The starting design was a 75-residue minibinder directed at a DUF4280 domain-containing protein from Clostridium.

Target sequence: MASEYIVRGAEMKCNCGSNKRKINLPVSHGSYVNEEKCGTTKPILNSDDKTEENISYFGVCPLHGKEEERIDVIDDKGNLISNGKKCKLELGGEWQVTKEDYLVDGKPALTTDSIMFTNCGGIITFLTSGQED

Starting binder: RRFMKNIKVKKLSENLYLFAVDVDKVGDFTDEEVKELIEETFEEFAKLKGVKILSFFGNVDQKELDRLVEEVKRR

Predicted starting complex, target first:
């Protein structure tokens, strides 16, 4: 199973979250998958893309969520979860398992093998590379 | 001081990952809680990717990490 570079729109999950998220890249670093074929529609993420501009909270988390911050969500299965503990998305960790020999704007590219541990015990993994339209 | 900043993960081959956890910097979790978190996450990941996991717990700087990687590669 070969890894693929992560581009904007890759699906990711947190181990305790109710909802998957797509990674965002508001401003491209200037590297693209299949640029000759796809143009600038598949910008590659790098190891600096680790902030709230890139990663949204994963809905609610019964195990690690904020006891004092309660929200209603529709989970990925369509179920209403009322008064759930909001996912504690405390970023500040580093992307692990990056492509060290392929630099995007001077930093290693993210791949489908990349993992991030959050400061609250969450573990973010990728489900897709984002490369399929 | 969140323990997650002290975890290093390396992909050693298509089938093998190395986890290095610096337990001296994980003040809010016990060693067993850290191990369980890693094991649960990587069992799911290992099933999806078809990989094995090698874990090391201790104060691991870059020199020791490089040594562990080289030692595993000699196999």
């Amino acid at each position: 199973m070969a890894s693929e570079y992560i581009v904007r729109g890759a699906e990711m999950k947190c181990n305790c979250g109710s909802n998957k998220r797509k990674i965002n890249l508001p401003v491209s670093h200037g590297s693209y998958v299949n640029e000759e074929k796809c143009g600038t529609t598949k910008p590659i993420l790098n190891s600096d893309d680790k902030t709230e501009e890139n990663i949204s909270y994963f809905g609610v988390c019964p195990l690690h969520g904020k006891e004092e911050e309660r929200i209603d969500v529709i989970d990925d299965k369509g179920n209403l979860i009322s008064n759930g503990k909001k996912c504690k998305l405390e970023l500040g960790g580093e992307w692990q398992v990056t492509k060290e020999d392929y630099l995007v704007d001077g930093k290693p590219a993210l791949t489908t093998d990349s993992i991030m541990f959050t400061n609250c015990g969450g573990i973010i993994t990728f489900l897709t590379s984002g490369q399929e339209d | 001081r969140r323990f997650m900043k002290n975890i290093k993960v390396k992909k050693l081959s298509e089938n093998l990952y190395l986890f290095a956890v610096d337990v001296d910097k994980v003040g809010d979790f016990t060693d067993e809680e850290v191990k369980e978190l890693i094991e649960e996450t990587f069992e799911e990941f290992a099933k999806l990717k078809g990989v094995k996991i090698l874990s090391f717990f201790g104060n691991v700087d870059q020199k020791e990490l490089d040594r562990l990687v080289e030692e595993v590669k000699r196999r």

All structures and rankings here come from predictions of the interface, not from measurements.

The binder's first strand lay along the target, with I7 and V9 forming backbone hydrogen bonds to target Q96. Binder M4, I7, V9 and F19 gathered around target F117, while binder K11 and Y17 met target V97 and D113. From the second helix, T41 rested against target I123, F45 touched target I115, and E44 formed a salt bridge with target K13. Each variant was made from, and compared with, the best design so far, called the template.

## Variant 1

Y17W with V23T ranked better and became the template. On the second strand, tryptophan traded tyrosine's hydrogen bond to target D113 for packing against it, while staying on target V97. Loop position 23 made no lasting contact, so the broader ring probably helped, even though binder K11 left target V97 and binder E44 lost its salt bridge.

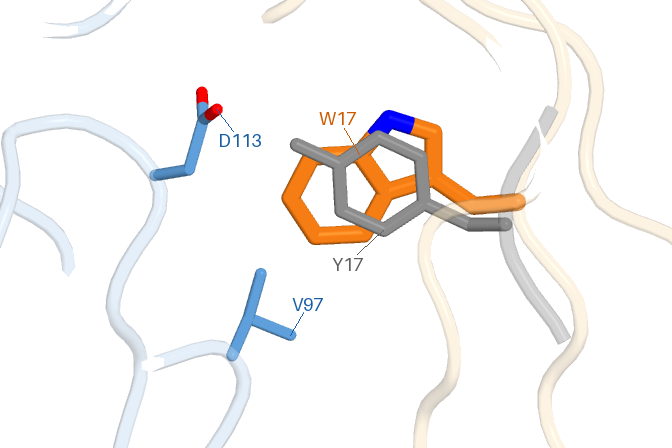
Y17W, with the old side chain in gray, the new one in orange, and target V97 and D113 in blue. Only one of the repeated predictions is pictured each time, with dashes for its possible hydrogen bonds; the text goes by what most predictions agree on, which may be fewer bonds.

## Variant 2

Combining R1S, I38L and T41I ranked better, and all were carried forward. Threonine 41 had reached only target I123, whereas isoleucine also met target F117 and G121. Position 1 still only grazed target N119 and position 38 stayed off the interface, making the added nonpolar packing the likeliest explanation.

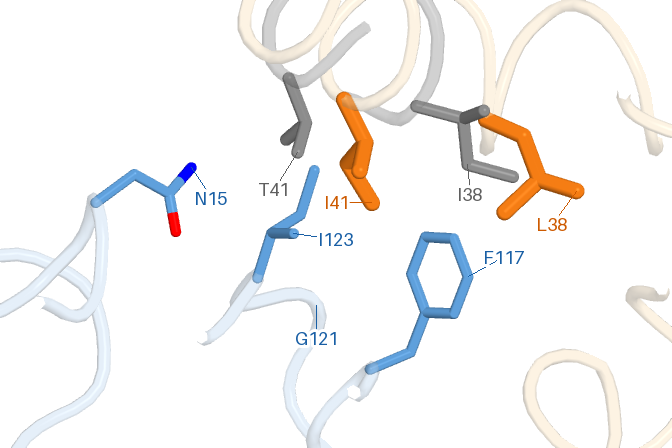
T41I and I38L, with target N15, F117, G121 and I123.

## Variant 3

The single replacement I53V ranked worse and was dropped. Neither side chain at this third-strand position held a steady target contact, so the contacts did not explain the decline.

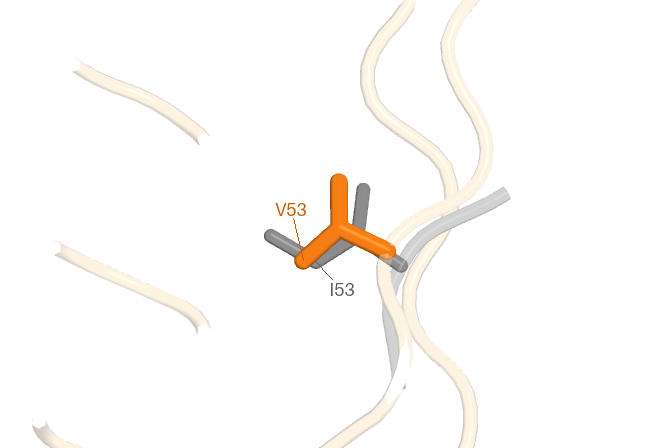
I53V, with no target residue near enough to draw.

## Variant 4

With S1E, I7K and E14P, the design ranked far worse and could not be placed confidently on the target. Lysine put a charge where I7 had lain against target F117, plausibly disrupting that nonpolar cluster. Proline also removed the loop glutamate that had hydrogen-bonded to the backbone of target M1.

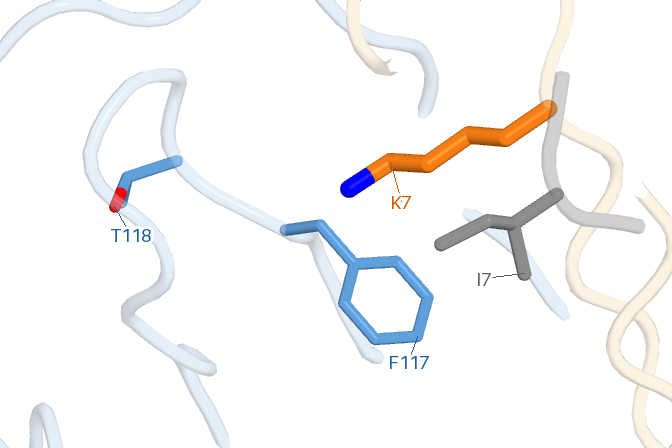
I7K laid onto the earlier design's pose, beside target F117 and T118.

## Variant 5

S1Q, K11R and W17N together ranked far worse. No reliable binding arrangement emerged. Arginine kept the charge that K11 had offered target D113, but the small, polar asparagine could hardly cover target V97 as tryptophan had, making it the stronger suspect.

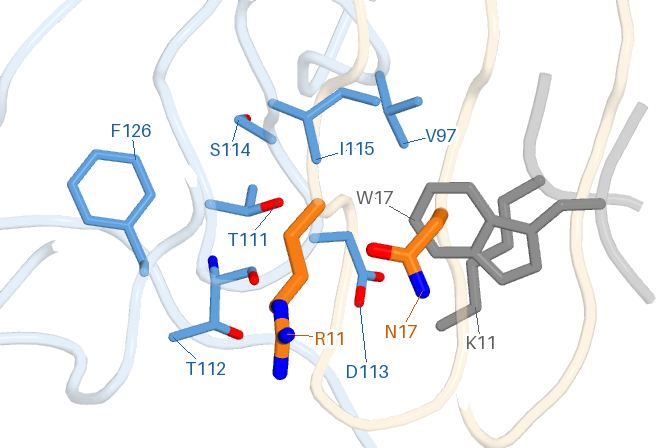
K11R and W17N laid onto the earlier pose, with target V97, T111, T112, D113, S114, I115 and F126.

## Variant 6

The pair S1G and D24S ranked about the same, leaving the template unchanged. Glycine formed a backbone-to-backbone hydrogen bond with target N119, which serine had only brushed, but this brought no evident advantage. Loop position 24 remained off the interface.

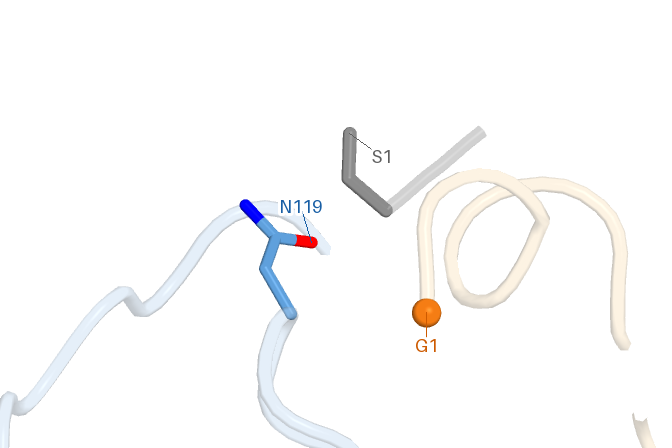
S1G beside target N119.

## Variant 7

A variant carrying K8T, I41M and E44Q ranked worse. Methionine reached the same target residues as isoleucine, though its flexible chain may have fitted them less firmly. Glutamine kept the hydrogen bond that E44 now made to target N15 but lost the accompanying packing. Position 8 stayed at the fringe of target Q96.

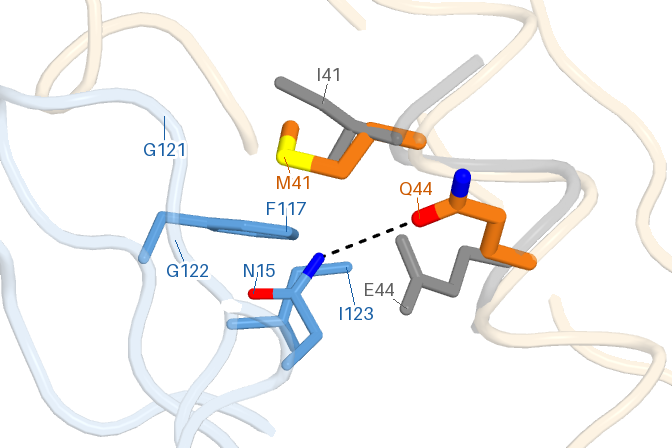
I41M and E44Q, with target N15, F117, G121, G122 and I123.

## Variant 8

L37F, I53V and L54V ranked better as a set, giving a new template. On the second helix, phenylalanine 37 just reached target C120 and G121, where leucine had made no steady contact. Neither valine engaged the target. Since I53V alone had ranked worse, the benefit probably came from L37F, L54V or their combined fit within the binder.

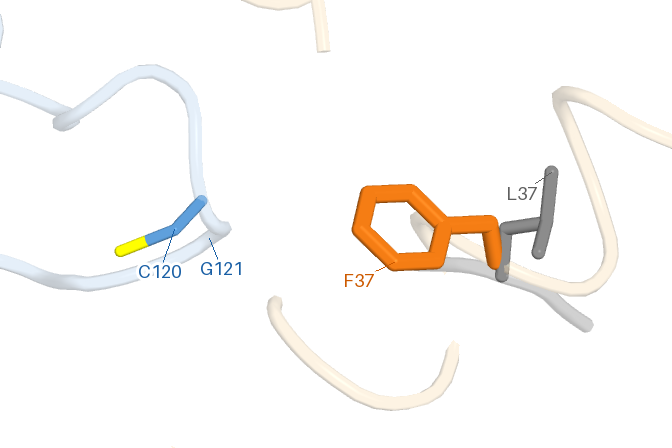
L37F near target C120 and G121.

## Variant 9

The replacements K5E, I7V and V26L ranked far worse. Position 5 lost its contact with target G92, valine kept the partners of I7, and position 26 remained uninvolved. Elsewhere, binder V9 lost packing with target Q96, I41 left target G121, and E44 switched from target N15 to K13 and I123. This suggested a wider shift in fit with no single clear cause.

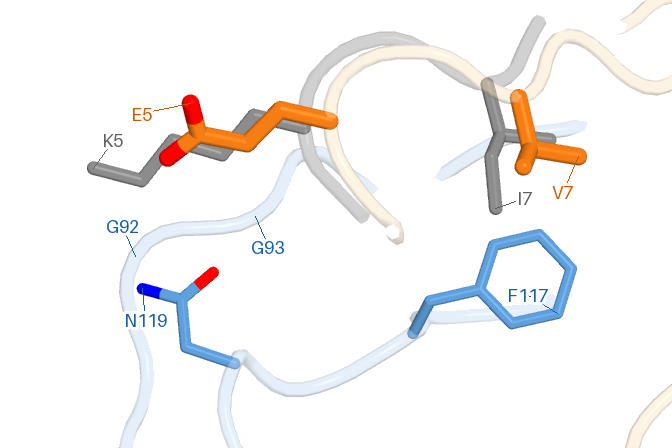
I7V and K5E, with target G92, G93, F117 and N119.

## Variant 10

On its own, L48D ranked better and entered the template. Leucine on the second helix had only skimmed target K13 and T125, whereas aspartate formed a salt bridge with that lysine. Binder F37 also settled against target G121, and F45 against target T125. Matching the charge may have seated the whole helix more closely.

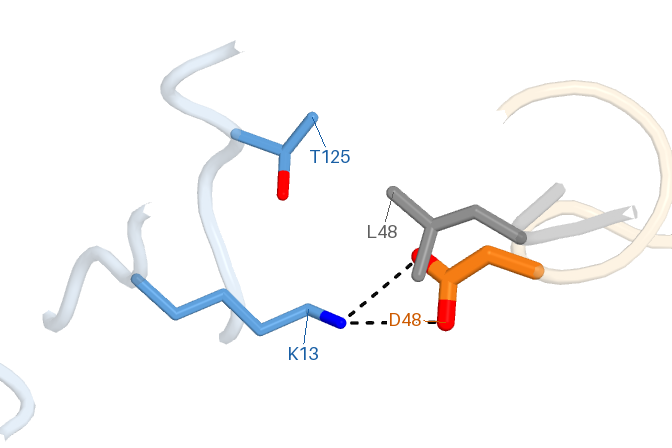
L48D with target K13 and T125.

## Variant 11

Introducing W17I, I41R and F45W gave a design that ranked far worse. Isoleucine 17 lost tryptophan's contacts with target V97 and D113. Arginine 41 brought a charge against nonpolar target I123 and left G121, while tryptophan 45 kept target I115 and T125 but lost I123. Any of these losses could have contributed.

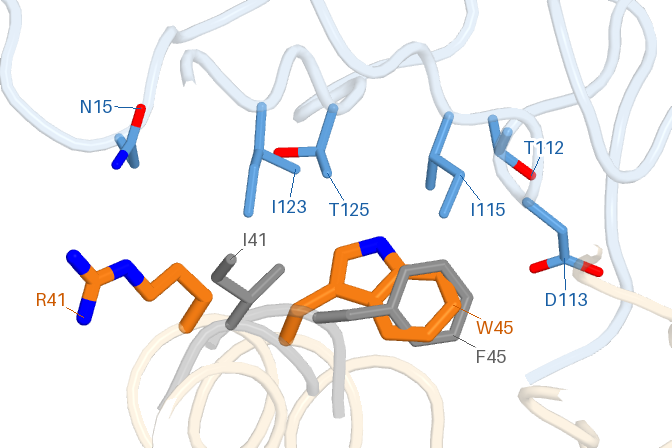
F45W and I41R, with the old binder laid onto the new pose, beside target N15, T112, D113, I115, I123 and T125.

## Variant 12

I7M paired with K11N ranked far worse. Methionine preserved the backbone bond to target Q96 and the contact with target F117. The shorter, neutral asparagine lost the salt bridge to target D113, the most visible loss, although a poorer fit at position 7 remained possible.

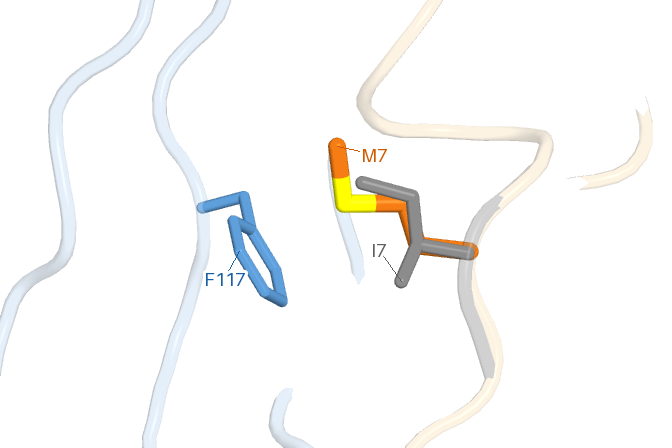
I7M against target F117.

## Variant 13

The design with E14V and I41W ranked far worse. Position 14 gave up only a glancing contact with target M1. Tryptophan 41 stayed on target I123 but exchanged G121 for T125, while binder F42 lost target F117 and F45 lost target I123. The bulky ring may have displaced the helix, and a new salt bridge from binder K49 to target D113 did not compensate.

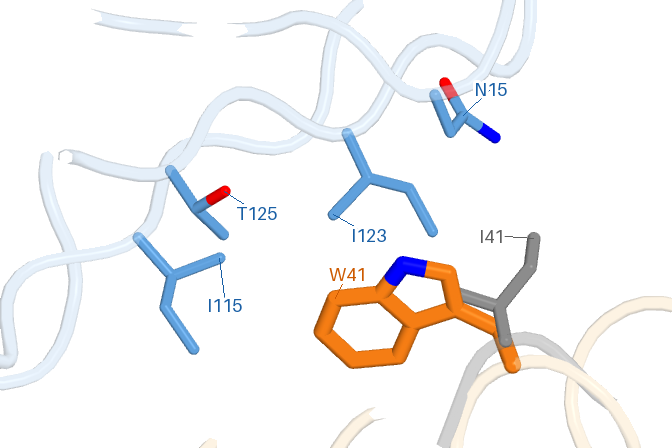
I41W, with the old binder laid onto the new pose, beside target N15, I115, I123 and T125.

## Variant 14

Together, M4L, V9P and F45Q ranked far worse, and the binder's placement became uncertain. V9 had touched target Q96, V97, I115 and F117, and proline, lacking a backbone amide hydrogen, probably disturbed this strand. Glutamine 45 put a polar group where a ring had covered target I115 and I123, and leucine 4 altered another neighbor of target F117.

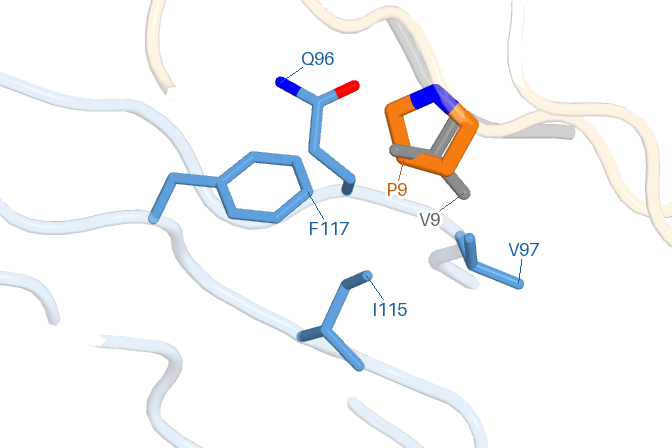
V9P with target Q96, V97, I115 and F117.

## Variant 15

S1R, M4L and W17Y ranked far worse in combination. Arginine lost the backbone bond that S1 made to target N119 in this template. Leucine 4 kept target F117 and N119 but traded G121 for G93 and T118. Tyrosine only grazed target V97 and D113, consistent with a preference for tryptophan, though the effects were not separated.

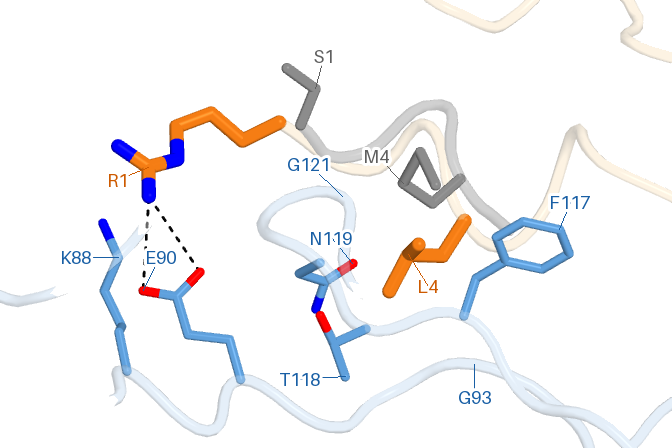
M4L and S1R, with target K88, E90, G93, F117, T118, N119 and G121.

## Variant 16

With K11N, E44Y and F45W, the variant ranked far worse. Asparagine again forfeited the salt bridge to target D113, and tyrosine lost the hydrogen bond to target N15. Tryptophan 45 kept target I115 and I123 and hydrogen-bonded to T125, but any benefit from that was outweighed.

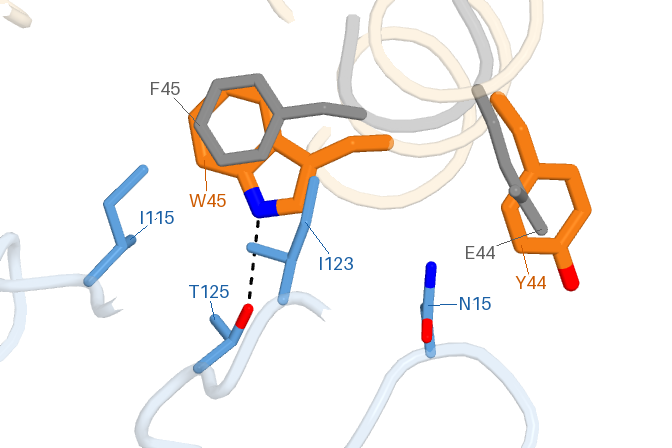
F45W and E44Y, with target N15, I115, I123 and T125.

## Variant 17

E44N alone ranked level with the template and was not kept. The hydrogen bond to target N15 disappeared, as did the contact between binder F45 and target T125, suggesting that neither mattered much in this design.

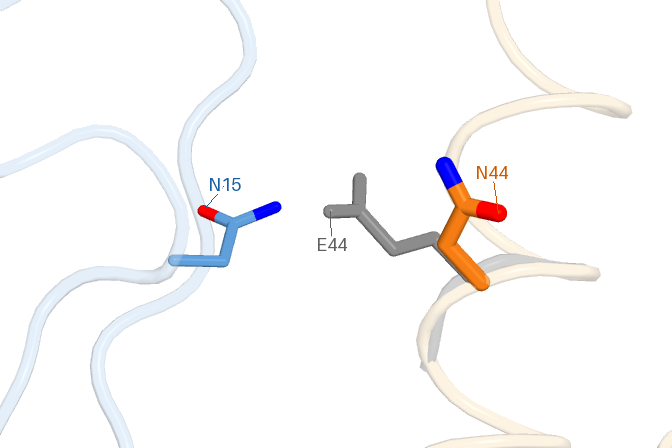
E44N near target N15.

## The resulting design

Variant 10 was the best overall and ranked far better than the start, with a confidently predicted interface. It carried R1S, Y17W, V23T, L37F, I38L, T41I, L48D, I53V and L54V.

Final binder: SRFMKNIKVKKLSENLWLFAVDTDKVGDFTDEEVKEFLEEIFEEFAKDKGVKVVSFFGNVDQKELDRLVEEVKRR

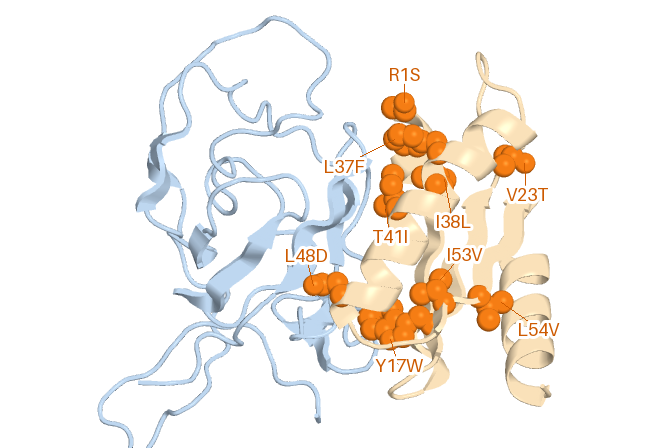
The whole final complex, with the target in pale blue, the binder in pale orange, and side chains that differ from the start as orange spheres.

The predictions favored nonpolar cover over target I115, F117, G121 and I123, supplied by binder M4, I7, V9 and F19 together with F37, I41, F42 and F45 on the second helix. Isoleucine appeared to suit position 41, phenylalanine position 45, and tryptophan position 17 over target V97, though each was tested only alongside other replacements. Around this patch, the preferred design kept backbone bonds from positions 7 and 9 to target Q96 and matched two charges: binder K11 with target D113, and binder D48 with target K13. Aspartate 48 was the only gain traced to a single replacement, while position 44 tolerated losing its hydrogen bond.

The predictions disfavored variants with proline at binder position 9, a charge at 7 or 41, tryptophan at 41 or 45, glutamine at 45, leucine at 4, a smaller residue at 17, or asparagine in place of K11.